Side-chain variants of a minibinder against the MRCK gamma PH domain

The surface covered by the binder lay on the PH domain of human serine/threonine-protein kinase MRCK gamma. It comprised several strands, their neighbouring loops and a short stretch of helix, and it mixed nonpolar side chains with polar groups. The binder was a 72-residue miniprotein that faced this surface with three strands and its first helix. All structures were predicted, and every effect on binding was computed from the modelled interfaces rather than measured.

Target sequence: GTAYEGFLSVPRPSGVRRGWQRVFAALSDSRLLLFDAPDLRLSPPSGALLQVLDLRDPQFSATPVLASDVIHAQSRDLPRIFRVTTSQLAVPPTTCTVLLLAESEGERERWLQVLGELQR

Starting binder sequence: SKMFEFLYSQGGTIEVEFHENPDGNYIVQFFRIYKDKNGKERPFYLSSKTVSKEQAEQIQKEYEEAKKEYEQ

Computed backbone of the complex, before any changes:
């Protein structure tokens, strides 16, 4: 079942459109699923599944960010941004970071709390 | 590169952006090109890495090689 879900945003490419792209995120069975939801205001995850982050890696982390960690962020957005670091996209020794913008600082804190509970 | 082998194994075209930080490090961002509901190709963010300039140059080289191998 779904442990938590809600809208998040991910960075857009700088050369096409600046800013953030809205996604629907669902945390289920220790996986964070990201669905395309740019135009859907009534329905959660009717869009295509765009990415799955496997959080069963015991070394994953979810943390706030510093301004130096992001390209597109305005200073007022920083309290709403967090990152999930995992080895899912990397071959050792590298790890990769997924940057996520929550709809509010409170929602970021909720995501960090839920994700932190998955870490031992 | 095993990183690009993994990225391309999941399908689609990979686009990479390099952004220099004021401290001289780089943020490297990875995107996959997908088709939206209208059939238009659009990038979707995959991940970021913060690396040294030297590492960014190596990633650029590996990316150019991967493009030739996987995208023709």
């Amino acid at each position: 079942g779904t442990a938590y879900e809600g809208f998040l945003s991910v960075p857009r490419p700088s050369g096409v459109r600046r800013g953030w792209q809205r996604v629907f995120a669902a945390l289920s069975d220790s996986r964070l699923l990201l669905f395309d939801a740019p135009d859907l205001r009534l329905s959660p995850p009717s869009g295509a599944l765009l990415q799955v982050l496997d959080l069963r890696d015991p070394q994953f982390s979810a943390t706030p960010v510093l301004a130096s960690d992001v390209i597109h962020a305005q200073s007022r957005d920083l309290p709403r941004i967090f990152r999930v670091t995992t080895s899912q996209l990397a071959v050792p020794p590298t790890t990769c970071t997924v940057l996520l913008l929550a709809e509010s600082e409170g929602e970021r804190e909720r995501w960090l709390q839920v994700l932190g509970e998955l870490q031992r | 590169s095993k990183m690009f082998e993994f990225l391309y194994s999941q399908g689609g075209t990979i686009e990479v952006e390099f952004h220099e930080n004021p401290d001289g490090n780089y943020i490297v961002q990875f995107f996959r090109i997908y088709k939206d509901k209208n059939g238009k190709e659009r990038p979707f963010y995959l991940s970021s890495k913060t690396v040294s300039k030297e590492q960014a140059e190596q990633i650029q080289k590996e990316y150019e090689e991967a493009k030739k191998e996987y995208e023709q």

Each mutant was made from, and compared with, the current lead, meaning the best design up to that point. The starting binder held that role initially.

Editing binder Tyr45 to Phe made the predicted interaction weaker. On the third strand, the tyrosine had rested against target Val10, Pro11, Val98 and Leu99 and hydrogen-bonded to the backbone of Thr97 and Leu99. Phenylalanine, lacking the hydroxyl, only grazed target Pro13. The binder shifted, gaining contacts with target Leu50 and Val52 but losing others with Pro13, Ser14 and Ile71, which suggested that the hydroxyl helped set its position.

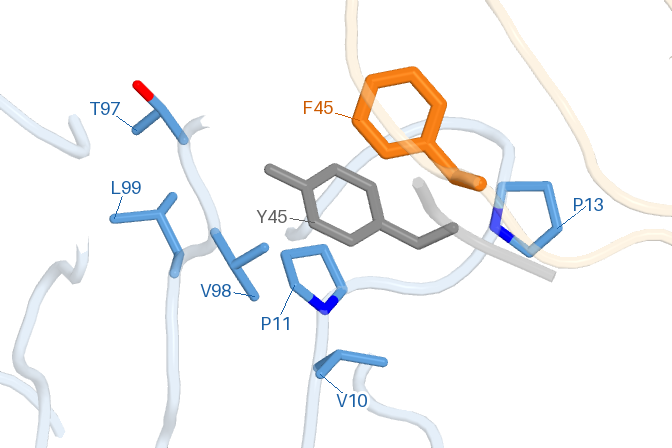
Tyr45 to Phe near target Val10, Pro11, Pro13, Thr97, Val98 and Leu99, with the old side chain gray, the new one orange and target residues blue. Only one of the repeated predictions is pictured each time, with dashes for its possible hydrogen bonds; a bond that most other predictions lack is treated as absent in the text.

Engineered into the current lead, Phe6 to Ala preserved predicted binding. The ring, on the first helix, had lain against target Gln88 and Leu89, whereas alanine made no lasting contact. That packing apparently contributed little, and the edit was not kept.

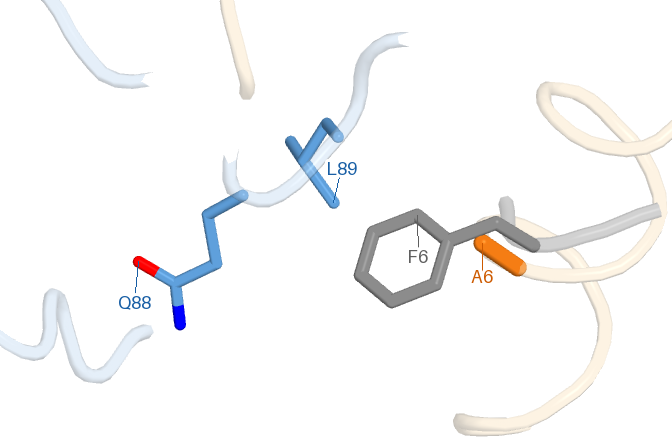
Phe6 to Ala beside target Gln88 and Leu89.

Together, Asn21 to Phe, Phe44 to Lys and Leu46 to Arg were predicted to make the binder stick far less tightly. Binder Asn21 had only brushed target Ser68, and Leu46 had hydrogen-bonded through its backbone to target Gln51. Phe44, on the third strand, had sat among target Val10, Gln21, Val23, Leu34 and Leu50. A charge in that mostly nonpolar patch was a plausible cause, but the complex could not be modelled reliably and the edits were not separated.

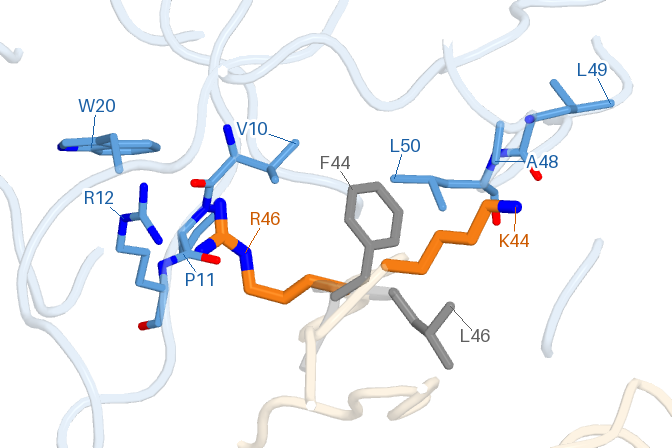
Phe44 to Lys and Leu46 to Arg, laid onto the earlier pose, near target Val10, Pro11, Arg12, Trp20 and Leu50.

The modelled interaction suffered greatly in the mutant combining Gln10 to Asp, Phe31 to Gln and Ser47 to Pro. No dependable binding arrangement emerged. Binder Gln10 had lacked a stable partner, while Phe31 had met target Arg12 and Pro13, and Ser47 had touched target Cys96. Losing the ring or placing proline within a strand could each have contributed.

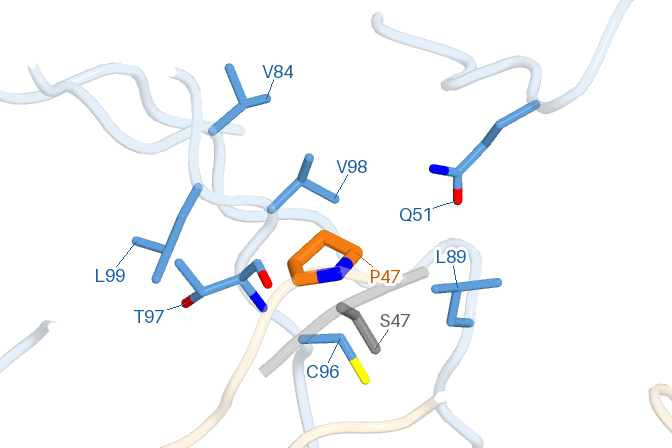
Ser47 to Pro, laid onto the earlier pose, near target Gln51, Leu89, Cys96 and Thr97.

Given Phe31 to Ala alone, the binder was expected to bind far worse. This second-strand ring had leaned on target Arg12 and Pro13, and without it the binder could not be placed with confidence. Aromatic faces pack well against proline rings and arginine side chains, and a methyl group was probably too small to substitute.

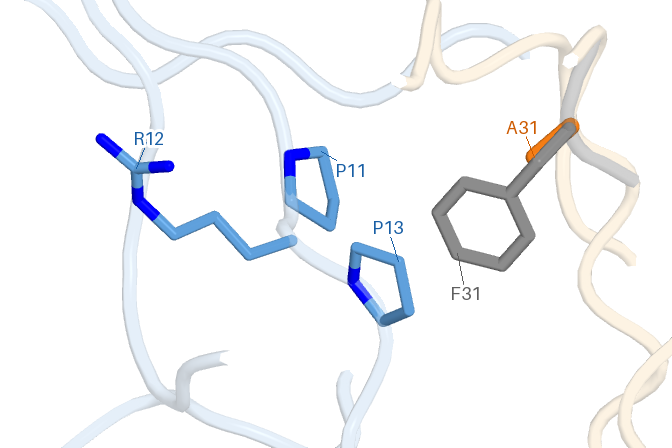
Phe31 to Ala, laid onto the earlier pose, beside target Pro11, Arg12 and Pro13.

Once Phe44 to Pro was introduced, the binder was predicted to bind much more loosely. The new contacts could not be assigned with any certainty. Proline both removed the ring from the patch around target Val10 and Leu50 and introduced a backbone poorly suited to a strand, so lost packing could not be distinguished from distortion.

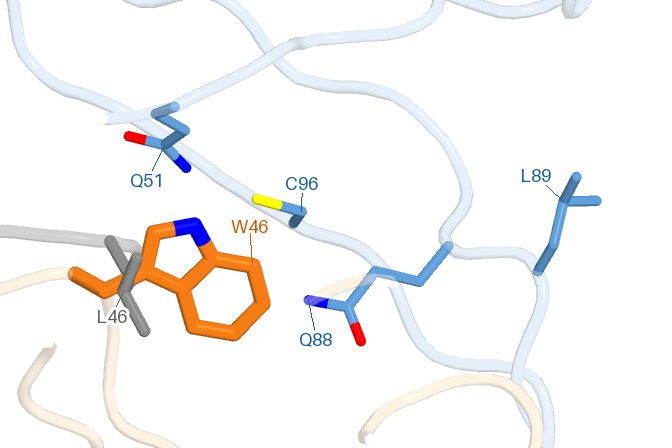
Leu46 to Trp near target Gln51, Gln88, Leu89 and Cys96.

That substitution at position 44 is taken up again below, in its place in the series, because the mutant that directly followed Phe31 to Ala combined Asn21 to Leu, Ile27 to Trp and Leu46 to Trp. These edits were also predicted to loosen binding greatly. Binder Ile27, on the second strand, had touched target Ile71, and the Leu46 backbone had bonded to target Gln51. Two bulky tryptophans may have crowded the interface, but no trustworthy complex was obtained and no single edit could be blamed.

Next in order, Phe44 to Pro made the predicted interaction far weaker than that of the current lead, as described. It was the only edit tested alone at this position, and the starting binder remained the current lead.

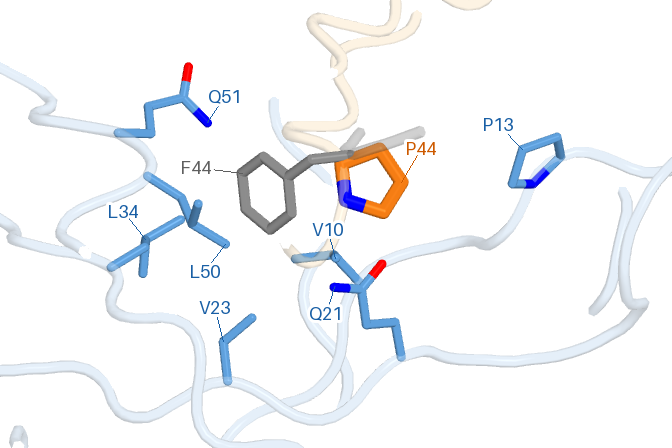
Phe44 to Pro, laid onto the earlier pose, among target Val10, Gln21, Val23, Leu34 and Leu50.

Built into the current lead, Lys37 to Asn left computed binding intact. The lysine, in a binder loop, had formed a salt bridge with target Asp39, while asparagine found no regular partner. Charge pairs on flexible loops often yield little because water competes for both partners, which may have applied here. The edit was not retained.

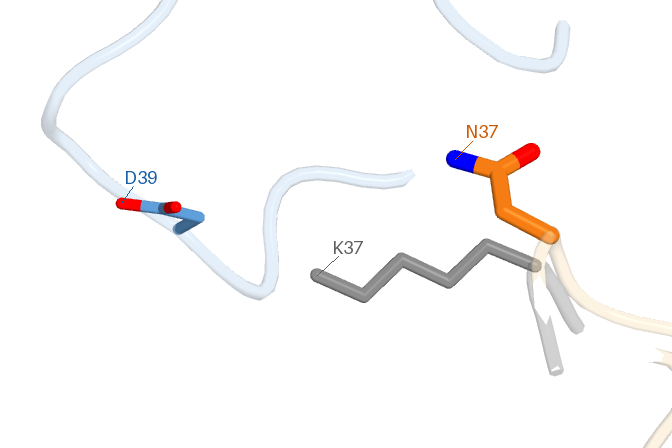
Lys37 to Asn beside target Asp39.

Glu17 to Gln made the binder stick less tightly in the prediction. On the first strand, glutamate had contacted target Pro13 and hydrogen-bonded to both the backbone and side chain of Ser14. Glutamine sustained none of this, and binder His19 also lost target Ile71. Since the two side chains are similar in size, the carboxylate, a stronger hydrogen-bond acceptor, seemed to be what mattered.

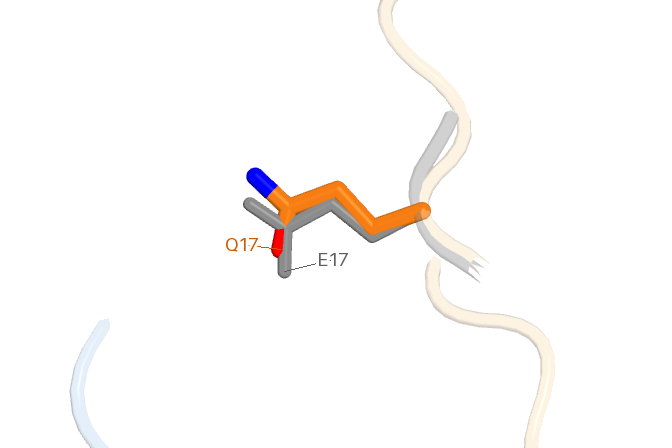
Glu17 to Gln, with the old binder laid onto the new pose and no target residue close enough to be drawn.

The predicted interaction was unaffected by Pro43 to Leu. Both side chains at this third-strand position lay against target Pro13, so one nonpolar contact appeared simply to replace another. The current lead stayed unchanged.

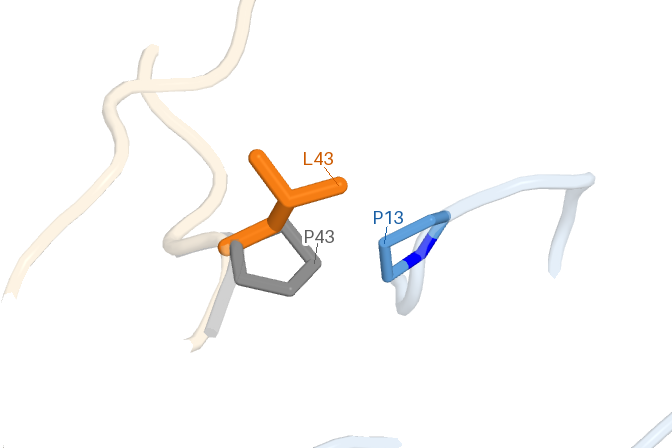
Pro43 to Leu beside target Pro13.

Given Phe31 to Tyr, Phe44 to Tyr and Tyr45 to Phe, the binder was expected to bind far worse. Its placement became uncertain, although each edit only added or removed a hydroxyl. Tyr45 to Phe had already been unfavorable alone. The larger loss here hinted that an added hydroxyl was unwelcome beside target Arg12 and Pro13 or in the patch around target Leu50.

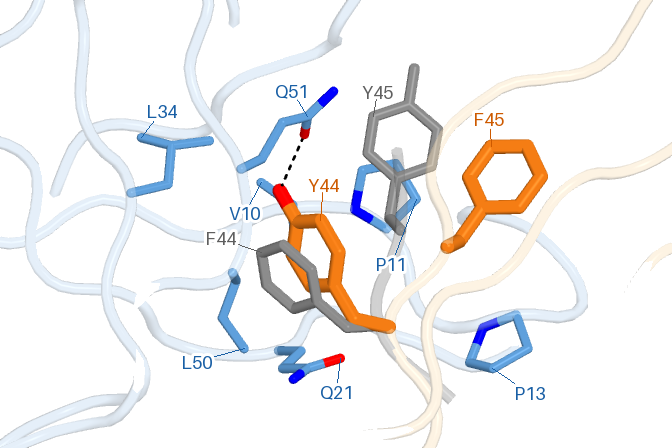
Phe44 to Tyr and Tyr45 to Phe near target Val10, Pro11, Gln21, Leu34 and Leu50.

With Ser47 to Thr in place, the binder was predicted to bind as before. Threonine kept this third-strand position against target Cys96, reached Leu89 and added a hydrogen bond to the backbone of Thr97. These additions brought no clear benefit, which the contacts alone did not explain, and the edit was set aside.

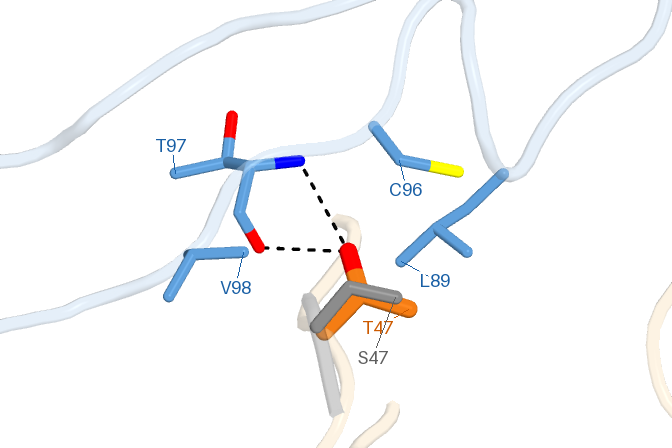
Ser47 to Thr near target Leu89, Cys96, Thr97 and Val98.

Relative to the current lead, Glu17 to Thr, Gln29 to Leu and Tyr45 to Met made the computed interaction far weaker. No credible complex resulted. Binder Gln29 had only skimmed target Pro11, but the other edits removed the carboxylate that bonded to target Ser14 and the hydroxyl-bearing ring beside target Thr97 and Leu99. Those losses were the likelier causes, judging from the single mutants.

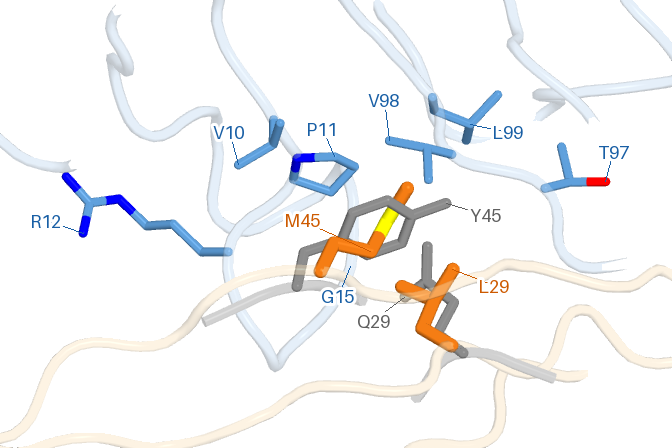
Tyr45 to Met and Gln29 to Leu near target Val10, Pro11, Arg12, Thr97 and Leu99.

Engineered into the current lead, Ser47 to Phe tightened predicted binding. Where serine had touched only target Cys96, the ring spanned Cys96 and Leu89. Contacts also changed along the first helix: binder Met3 gained a backbone-to-backbone hydrogen bond with target Val91, and binder Phe6 exchanged target Leu89 for Val91. Elsewhere, binder Phe44 lost target Leu34. Because threonine had also reached Leu89 without benefit, the gain probably reflected the larger nonpolar surface, the new helix contacts or both. This mutant became the current lead.

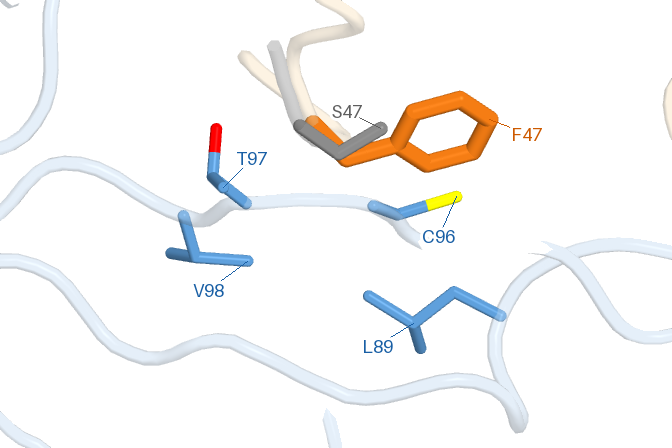
Ser47 to Phe near target Leu89, Cys96, Thr97 and Val98.

Ile27 to Tyr was predicted to leave the binder sticking just as before. Isoleucine had rested on target Ile71, whereas tyrosine made only glancing contact with target Leu99. The packing at this position therefore seemed dispensable, and the edit was not carried forward.

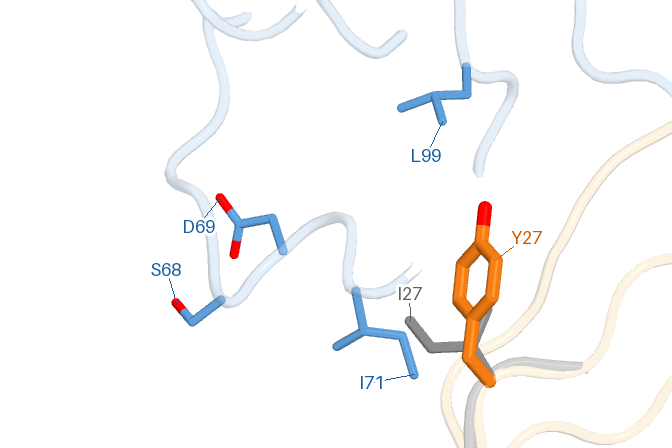
Ile27 to Tyr near target Ser68, Asp69, Ile71 and Leu99.

The modelled interaction benefited from the combination of Pro43 to Ile, Ser48 to Gln and Lys49 to Ile, all on the third strand. Binder Ile43 remained against target Pro13. Gln48 kept serine's backbone pairing with target Thr97, while its longer side chain lay along target Thr97 and Leu99 and hydrogen-bonded to the backbone of Asp69. Ile49 traded lysine's hydrogen bonds with target Thr94 and the Thr95 backbone for packing against Cys96. Binder Glu17 also gained packing against target Ser14. Fuller coverage of the target strand plausibly helped, although no edit was isolated. All three were carried into the new current lead.

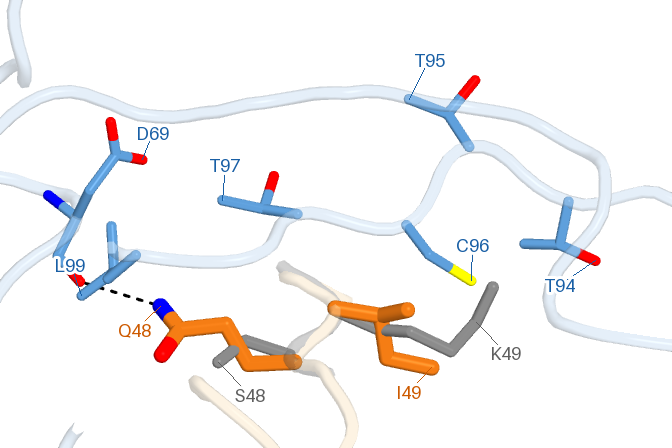
Ser48 to Gln and Lys49 to Ile near target Asp69, Thr94, Thr95, Cys96, Thr97 and Leu99.

Given Glu17 to Asp, the binder was expected to bind no differently. The shorter side chain kept the hydrogen bond to the backbone of target Ser14 but gave up its other contacts with Pro13 and Ser14, while binder Phe44 regained target Leu34. Set against the glutamine result, this suggested that a carboxylate reaching that backbone mattered more than length. Glutamate was retained.

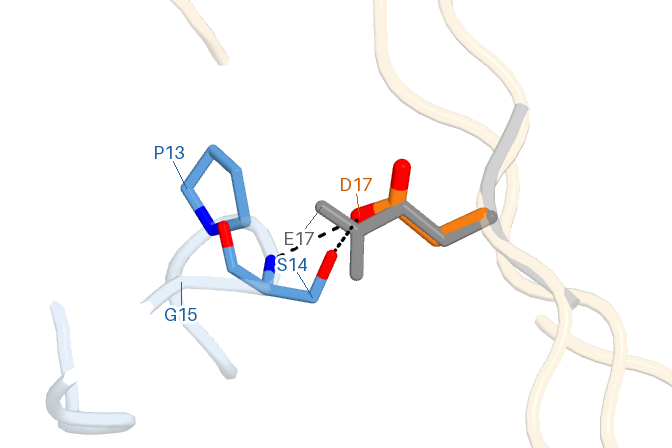
Glu17 to Asp beside target Pro13, Ser14 and Gly15.

Once Phe31 to Ile, Leu46 to Phe and Gln48 to Asn were introduced, predicted binding became far looser. The model was too uncertain to define new contacts. Removing the ring beside target Arg12 and Pro13 echoed the alanine mutant, but added bulk near target Gln51 or a shorter reach toward target Asp69 could also have played a part.

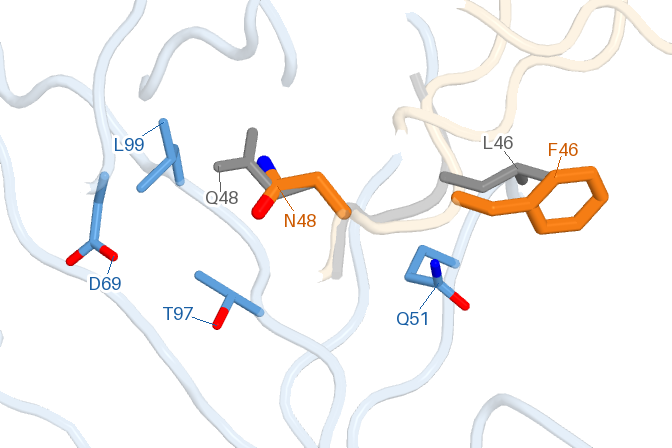
Gln48 to Asn and Leu46 to Phe, laid onto the earlier pose, near target Gln51, Asp69, Thr97 and Leu99.

Relative to the current lead, Lys2 to Glu made the predicted interaction neither stronger nor weaker. On the first helix, lysine had scarcely reached target Val91 and Pro92, while glutamate settled against both. Binder Glu17 lost its packing against target Ser14. Position 2 faced uncharged residues, which may explain why reversing its charge mattered little, and the edit was not kept.

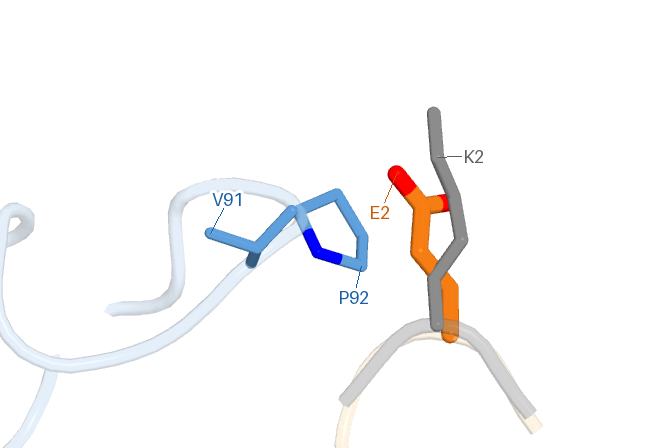
Lys2 to Glu beside target Val91 and Pro92.

The best design overall carried Pro43 to Ile, Ser47 to Phe, Ser48 to Gln and Lys49 to Ile. Its interface was modelled with confidence, and its predicted binding was far better than that of the starting binder.

Final binder sequence: SKMFEFLYSQGGTIEVEFHENPDGNYIVQFFRIYKDKNGKERIFYLFQITVSKEQAEQIQKEYEEAKKEYEQ

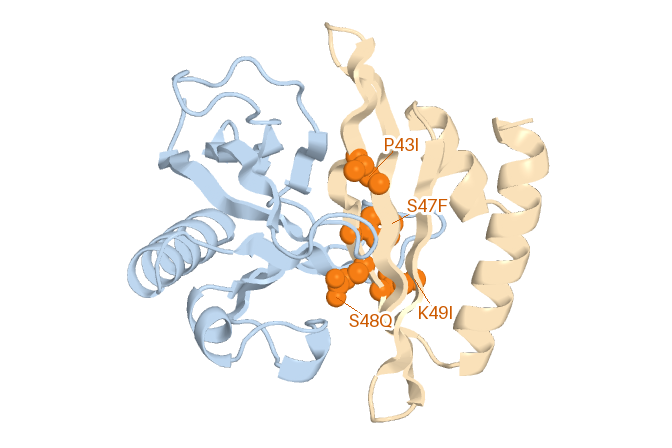
The whole final complex, with the target pale blue, the binder pale orange and side chains that differ from the start shown as orange spheres.

Overall, the predictions favored a binder whose third strand paired with the target backbone at Thr97 and covered the nonpolar surface around it. On that binder strand, they favored tyrosine at 45 for its hydrogen bonds to the target backbone, a large nonpolar ring at 47 against target Leu89 and Cys96, and probably phenylalanine at 44 beside target Leu50. Ile43, Gln48 and Ile49 were favored as a set. The target loop from Arg12 to Ser14 was best met by phenylalanine at binder position 31 and an acidic side chain at 17. Binder positions 2, 6, 27, 37 and 43 tolerated the single edits tried. The predictions disfavored removing the ring at 31, the hydroxyl at 45 or the charge at 17, as well as every mutant that put proline at 44 or 47 or a more polar side chain at 44.